Reading a minibinder's interface with an AsnC family transcriptional regulator

The binder covers a mostly helical surface on an AsnC family transcriptional regulator from Hyphomicrobiales. A tryptophan lies there among charged side chains and histidines, with loops along the border.

The target sequence is: MLFEYTRRRGVRSPVTDAPTFRVGKLAQAKTADQTGADLSDLIDRSYNYHSPRELHWHLAERLGLAPAAVRIRETAAA

The starting minibinder, 67 residues long, is: TDDDPFTPEDALEMMQFLYHKYKKDPGITREEIRETVRRYVTISPETVEAIVEGFYRLREEMARKAQ

Folding the sequences together gives this model.
């Protein structure tokens, strides 16, 4: 399954002192039986992600899907 | 892919993921945490153990800050 997300500025990581991002919007791409539902409420939009890899772990966990079954793509903010 | 190394930064991100996932589960076992790590990444047993230890240290530190 493919999911699309936008970035917002995150808070500097208290652990790594690195810049982070938060998710603005999250939606499933129109490749499933369900049409383009807004899924932003499935994830913590105040969480500060260090990388798209970390977002991928959180999303797969929230959906109860194997990590290999989930793909993510950043899109430009509308 | 075969050139996707697991860095120290990735380890820290995994520790924060585990903290977030288990922050309301004080009874979580080390073996369940190991199984979760193995679900997401393929890494050495030594690195798995380092992540598990880092998770508990992070949990203790956050509990201390909440006092």

All structures and effects on binding described here are computed predictions, not laboratory measurements. Each mutant is made from the best design so far, called the template, and is compared with it.

Does M14L together with Y40L make the binder–target association less stable? Yes, the predicted association becomes less stable. In the template, M14 on the binder's first helix and Y40 on its second both rest against target W57, and Y40 also meets target P67 and hydrogen-bonds to target E61. Leucine cannot form that bond, but the mutant has no reliable modelled position on the target, and neither replacement can be blamed alone.

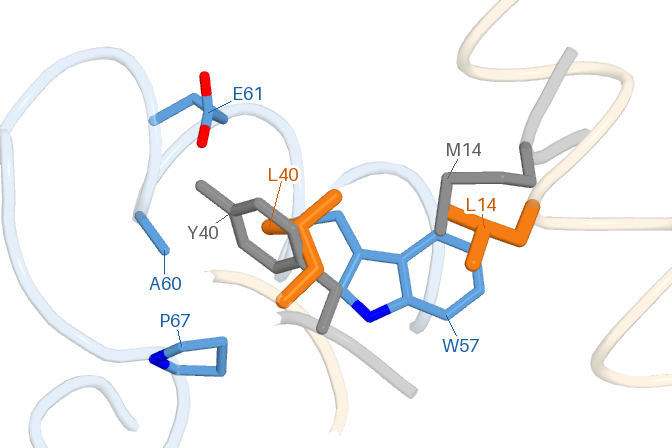
M14L and Y40L are shown near target W57, E61 and P67, with old side chains in gray, new ones in orange and target residues in blue. Each close-up shows one of several predicted models, with close polar atoms joined by dashes; the text counts only contacts that most of the models share.

Does M14I hurt or help binding to the target? It hurts, according to the prediction. The flexible methionine lies against target W57, whereas isoleucine is shorter and branches next to the backbone. It may fit the ring less well, although its placement is uncertain.

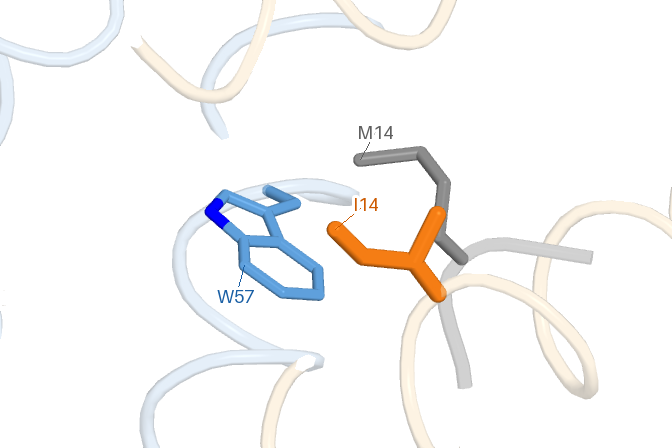
M14I is shown beside target W57.

Is F17V positive, negative or null for affinity? Negative, as modelled. Binder F17, on the first helix, spans target W57, H58 and E61. No dependable complex emerges with valine, which is probably too small to cover the same surface.

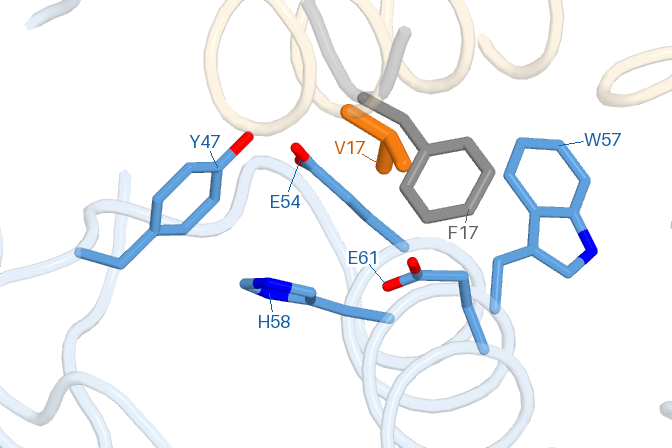
F17V is shown with target W57, H58 and E61.

Does H20D make the association less stable? Yes, computed stability falls. Binder H20, further along the first helix, sits against target Y47 and H58. Aspartate gives up the ring and adds a negative charge, and either could matter, since the new contacts are unresolved.

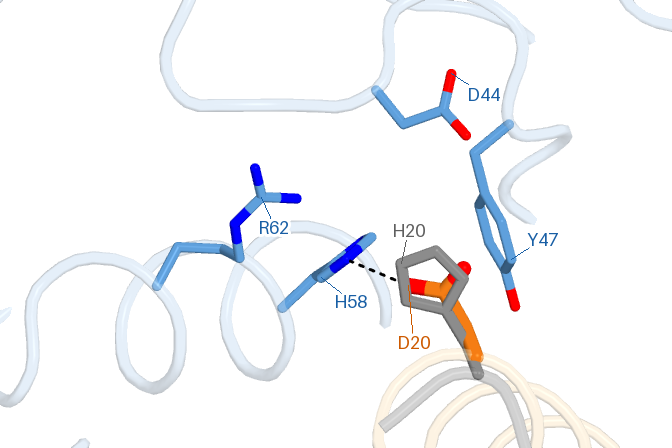
H20D is shown with target D44, Y47, H58 and R62.

Does combining R39Y and Y40D hurt or help binding? It hurts predicted binding badly. Both of these second-helix residues touch target P67 in the template, and Y40 also reaches target W57 and E61. An aspartate near that glutamate could be repelled, but the mutant's arrangement is unclear and the two effects cannot be separated.

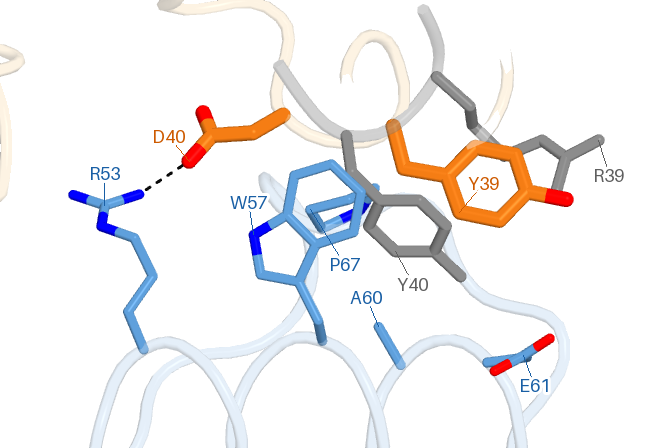
R39Y and Y40D are shown with target W57, E61 and P67.

How does F17I rate for affinity: positive, negative or null? The prediction is negative. Isoleucine keeps the position hydrophobic, yet like valine it yields no trustworthy bound structure. This suggests that target W57, H58 and E61 suit the broad, flat phenylalanine ring better than a branched chain.

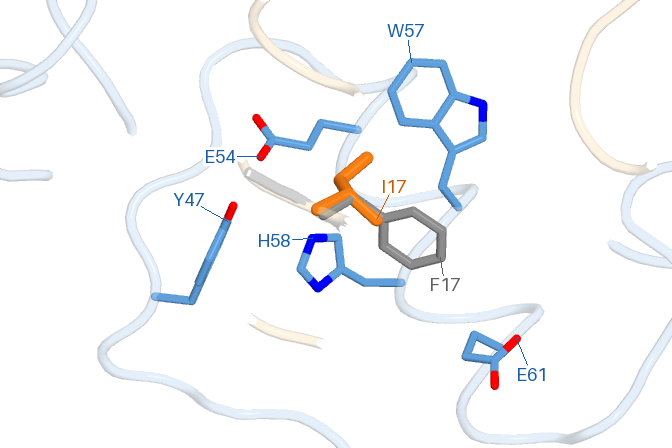
F17I, laid onto the template's pose, is shown with target W57, H58 and E61.

Does F6I make the complex less stable? Yes, it is predicted to. F6 lies in a binder loop ahead of the first helix and has no consistent target contact in this template. The mutant cannot be placed with confidence, so contacts do not explain the loss.

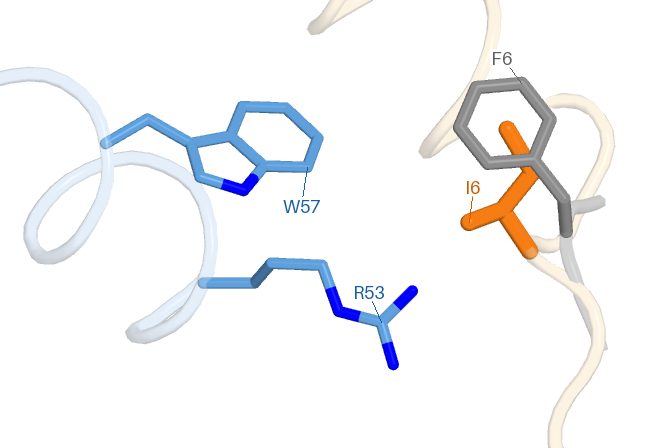
F6I is shown with target R53 and W57.

Do Y40W and V41A together hurt or help binding? They hurt, and the computed loss is large. Binder Y40 and the loop residue V41 both lean on target W57. Tryptophan adds bulk and removes the hydroxyl available to target E61, while alanine offers less surface. Either might spoil the fit, but there is no firm structure to tell which.

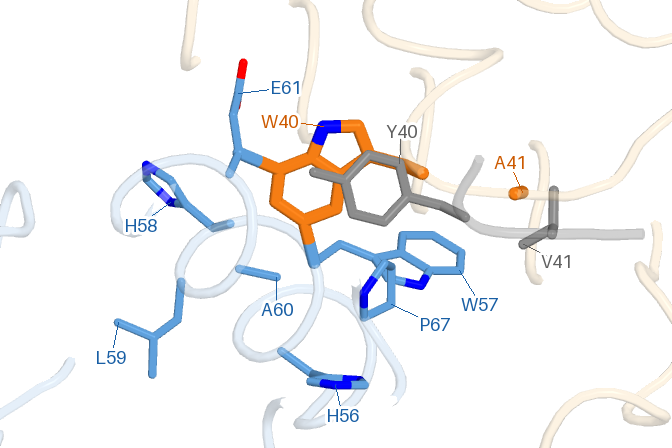
Y40W and V41A are shown with target W57, A60, E61 and P67.

Would you rate V41W as positive, negative or null for affinity? Negative, on the prediction. The binder's compact valine fits beside target W57, where a second tryptophan may lack room. Crowding remains an inference because the mutant's binding geometry is unsettled.

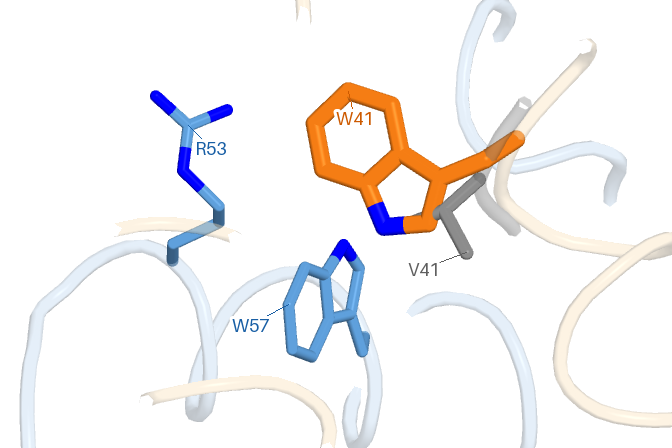
V41W is shown with target R53 and W57.

Does Y40V make the association less stable? Yes, the modelled association weakens. The binder's tyrosine touches target W57 and P67 and hydrogen-bonds to target E61. Valine has neither its reach nor its hydroxyl, which this template may depend on, though where the valine ends up is unknown.

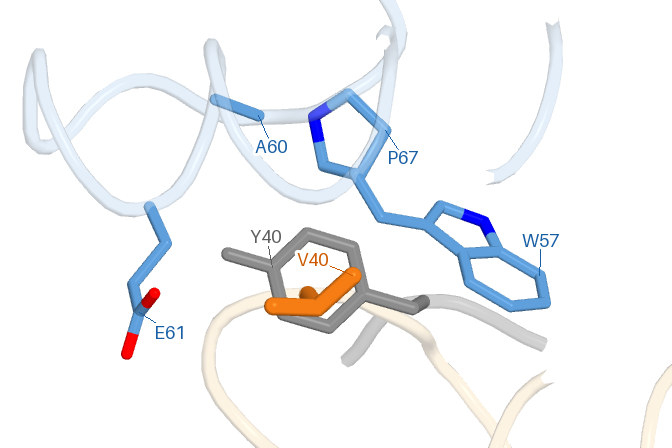
Y40V is shown with target W57, A60, E61 and P67.

Does pairing L12M with F17G hurt or help binding? It is predicted to hurt greatly. On the binder's first helix, L12 only grazes target T16, while F17 covers target W57, H58 and E61. Glycine removes that side chain and tends to destabilize helices, making it the likelier cause. However, neither replacement is tested alone, and no credible complex is available.

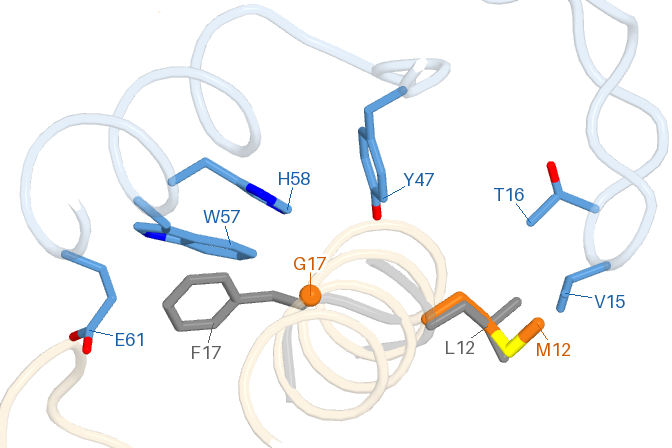
L12M and F17G, laid onto the template's pose, are shown with target T16, W57, H58 and E61.

Is D10Y plus Y40W positive, negative or null for affinity? Negative, as computed. D10, on the binder's first helix, forms a salt bridge with target R53 that tyrosine cannot keep. Tryptophan at binder position 40 may also disturb the fit against target W57 and E61. With the mutant's position in doubt, the loss cannot be apportioned.

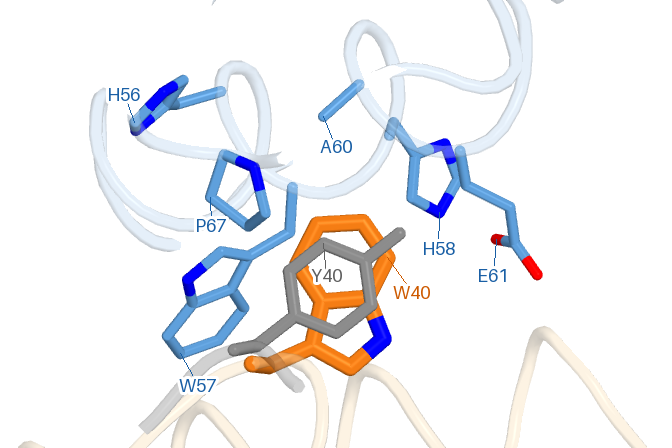
Y40W is shown with target W57, A60, E61 and P67.

Does E13I make the association less stable? No, the predicted association becomes more stable. Binder E13, on the first helix, lies against target H50, E54 and W57 and hydrogen-bonds to target S51, but its negative charge is close to that of E54. Isoleucine keeps the packing and sheds both the hydrogen bond and the charge, so relief from repulsion plausibly outweighs the lost bond.

Elsewhere, the backbones of binder D4 and P5 gain hydrogen bonds to target R53, binder F6 settles against target W57, and binder H20 loses touch with target H58. This mutant replaces the starting design as the template.

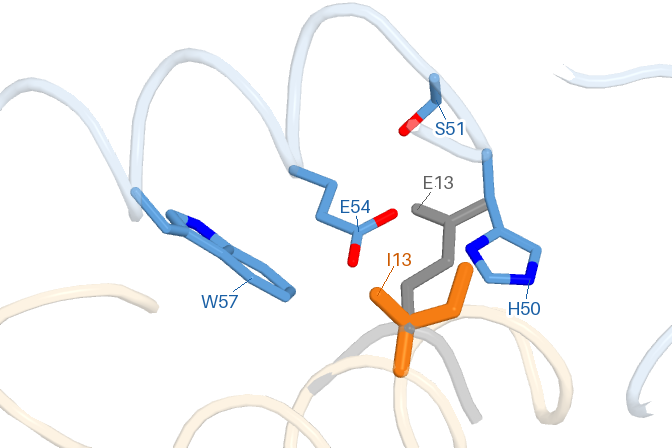
E13I is shown with target H50, S51, E54 and W57.

Do D2P and Q16I together hurt or help binding? They help, by the prediction. On the binder's first helix, Q16 only brushes target V15, whereas I16 nestles against target V15 and H50. In the binder's opening loop, D2 has no lasting contact and P2 lightly touches target R53 and H56. Contacts gained elsewhere include binder L12 against target T16. Added hydrophobic packing is a reasonable explanation, but credit belongs to the pair, and both replacements join the template.

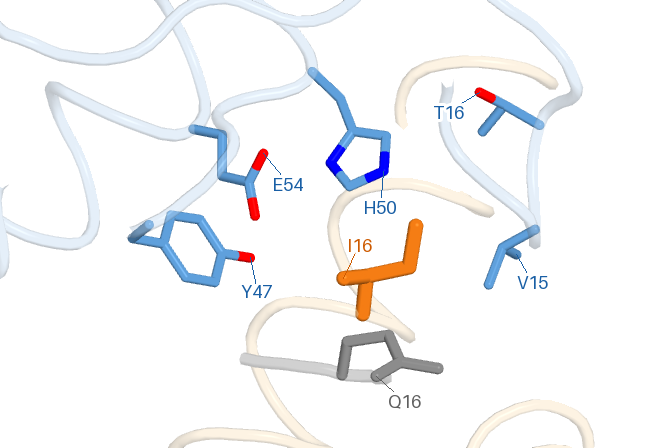
Q16I is shown with target V15, T16 and H50.

On this template, is Y40V positive, negative or null for affinity? Null, most likely, as predicted affinity is about the same. Valine touches target W57 and E61 but gives up the tyrosine's hydrogen bond and its contact with target P67. Binder K21 also stops packing against target E61. The same replacement is harmful in the starting design, so the intervening changes may make the tyrosine more dispensable. The template keeps Y40.

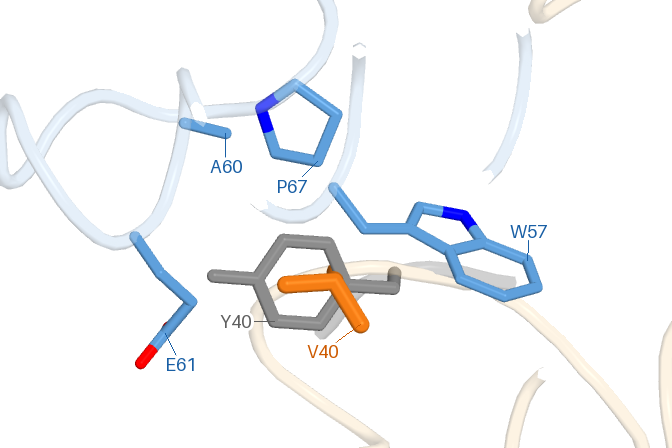
Y40V is shown beside target W57, A60, E61 and P67.

Does D10Y alone make the association less stable? Yes, far less stable in the prediction. Tyrosine still lies against target R53, hydrogen-bonds to it and even reaches target W57. The salt bridge is gone, however, and binder I16 loses its contact with target V15. The charge pair appears to be worth more than the new contacts, and D10 stays.

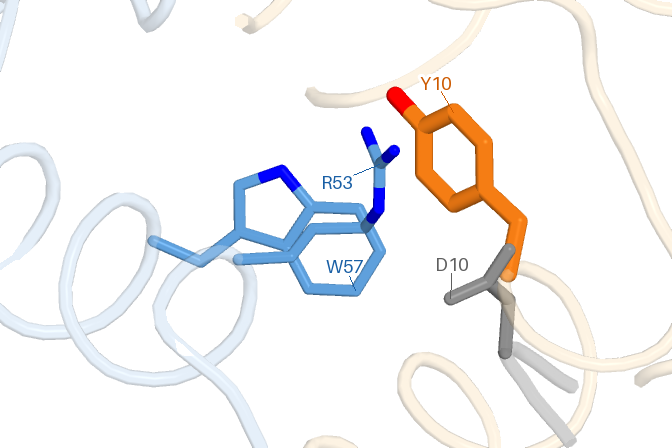
D10Y is shown with target R53 and W57.

Does F17W hurt or help binding? It hurts modelled binding. Tryptophan keeps contact with target W57 and E61 and trades target H58 for E54. Meanwhile binder I13 parts from target W57, and binder Y40 loses its hydrogen bond to target E61. The larger ring seems to displace its neighbors, and the template keeps F17.

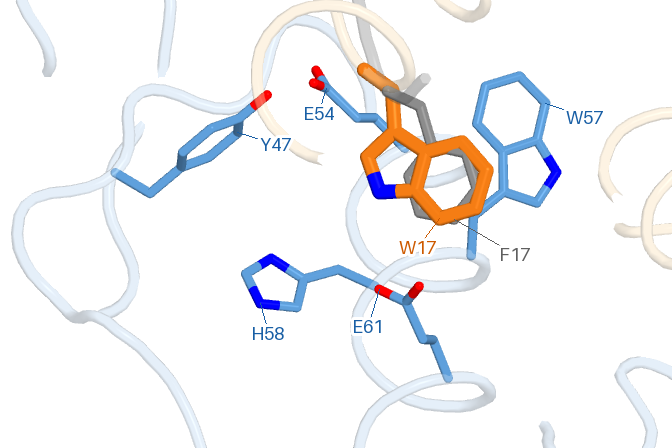
F17W is shown with target E54, W57, H58 and E61.

How does Y40L alone rate for affinity: positive, negative or null? Positive, with a large predicted gain. Leucine rests against target W57 and E61, without the tyrosine's hydrogen bond or its contact with target P67. Binder F17 gains contact with target E54, while binder K21 no longer packs against target E61.

Valine touches the same target residues with no benefit, so the difference may lie in leucine's longer reach or its greater tendency to form helices. The earlier loss with Y40L involves both M14L and a different template, which shows how little a double mutant can say about one of its parts. Y40L is carried forward.

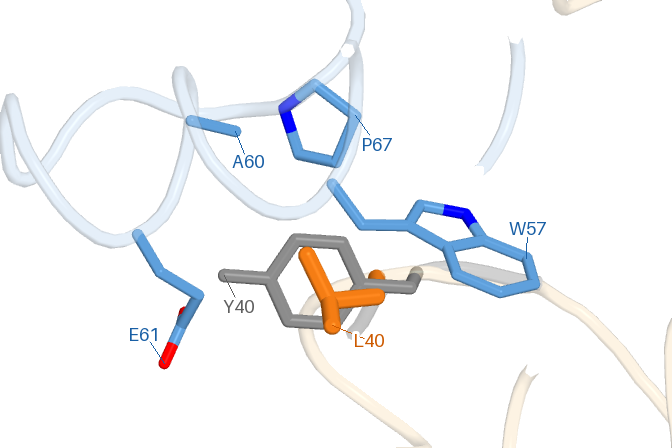
Y40L is shown with target W57, A60, E61 and P67.

Does R39F make the association less stable? Yes, predicted stability drops. In this template, binder R39 forms a salt bridge with target E61. Phenylalanine instead lies against target L65 and A66, and binder L40 loses its packing with target E61 as binder K21 regains its own. The new nonpolar contacts apparently fail to repay the lost charge pair, so R39 stays.

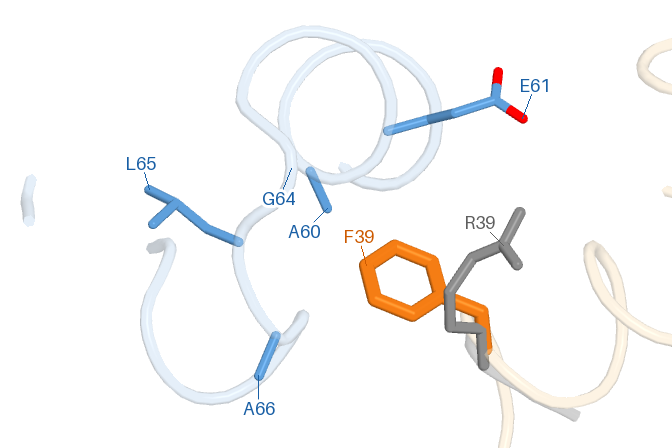
R39F is shown with target E61, L65 and A66.

The best design of the series carries D2P, E13I, Q16I and Y40L. Its predicted binding is far better than that of the starting design, and its interface is modelled with confidence.

Its sequence is: TPDDPFTPEDALIMMIFLYHKYKKDPGITREEIRETVRRLVTISPETVEAIVEGFYRLREEMARKAQ

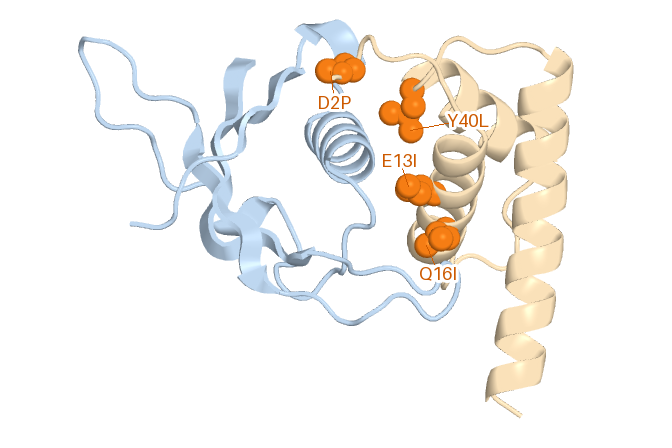
The whole final complex is shown with the target in pale blue, the binder in pale orange and the side chains that differ from the start as orange spheres.

Against this target, the predictions favor a close hydrophobic fit around target W57, supplied by binder F6, I13, M14, F17, L40 and V41. Shape matters as well as hydrophobicity. Binder position 17 prefers phenylalanine to both the smaller side chains tried and tryptophan, and position 40 prefers leucine to tyrosine or valine in the improved template. The starting design also favors F6 and M14 over isoleucine, and V41 over tryptophan. Along the target's loops, the favored design places binder I16 against target V15 and H50, and keeps binder H20 against target Y47.

Around this core, the predictions favor complementary charges, with binder D10 facing target R53, and binder R39 and K21 facing target E61, although K21 is never varied. They argue against an acidic side chain at binder position 13, beside target E54, against aspartate at binder position 20, and against trading the salt bridges at binder positions 10 and 39 for aromatic contacts.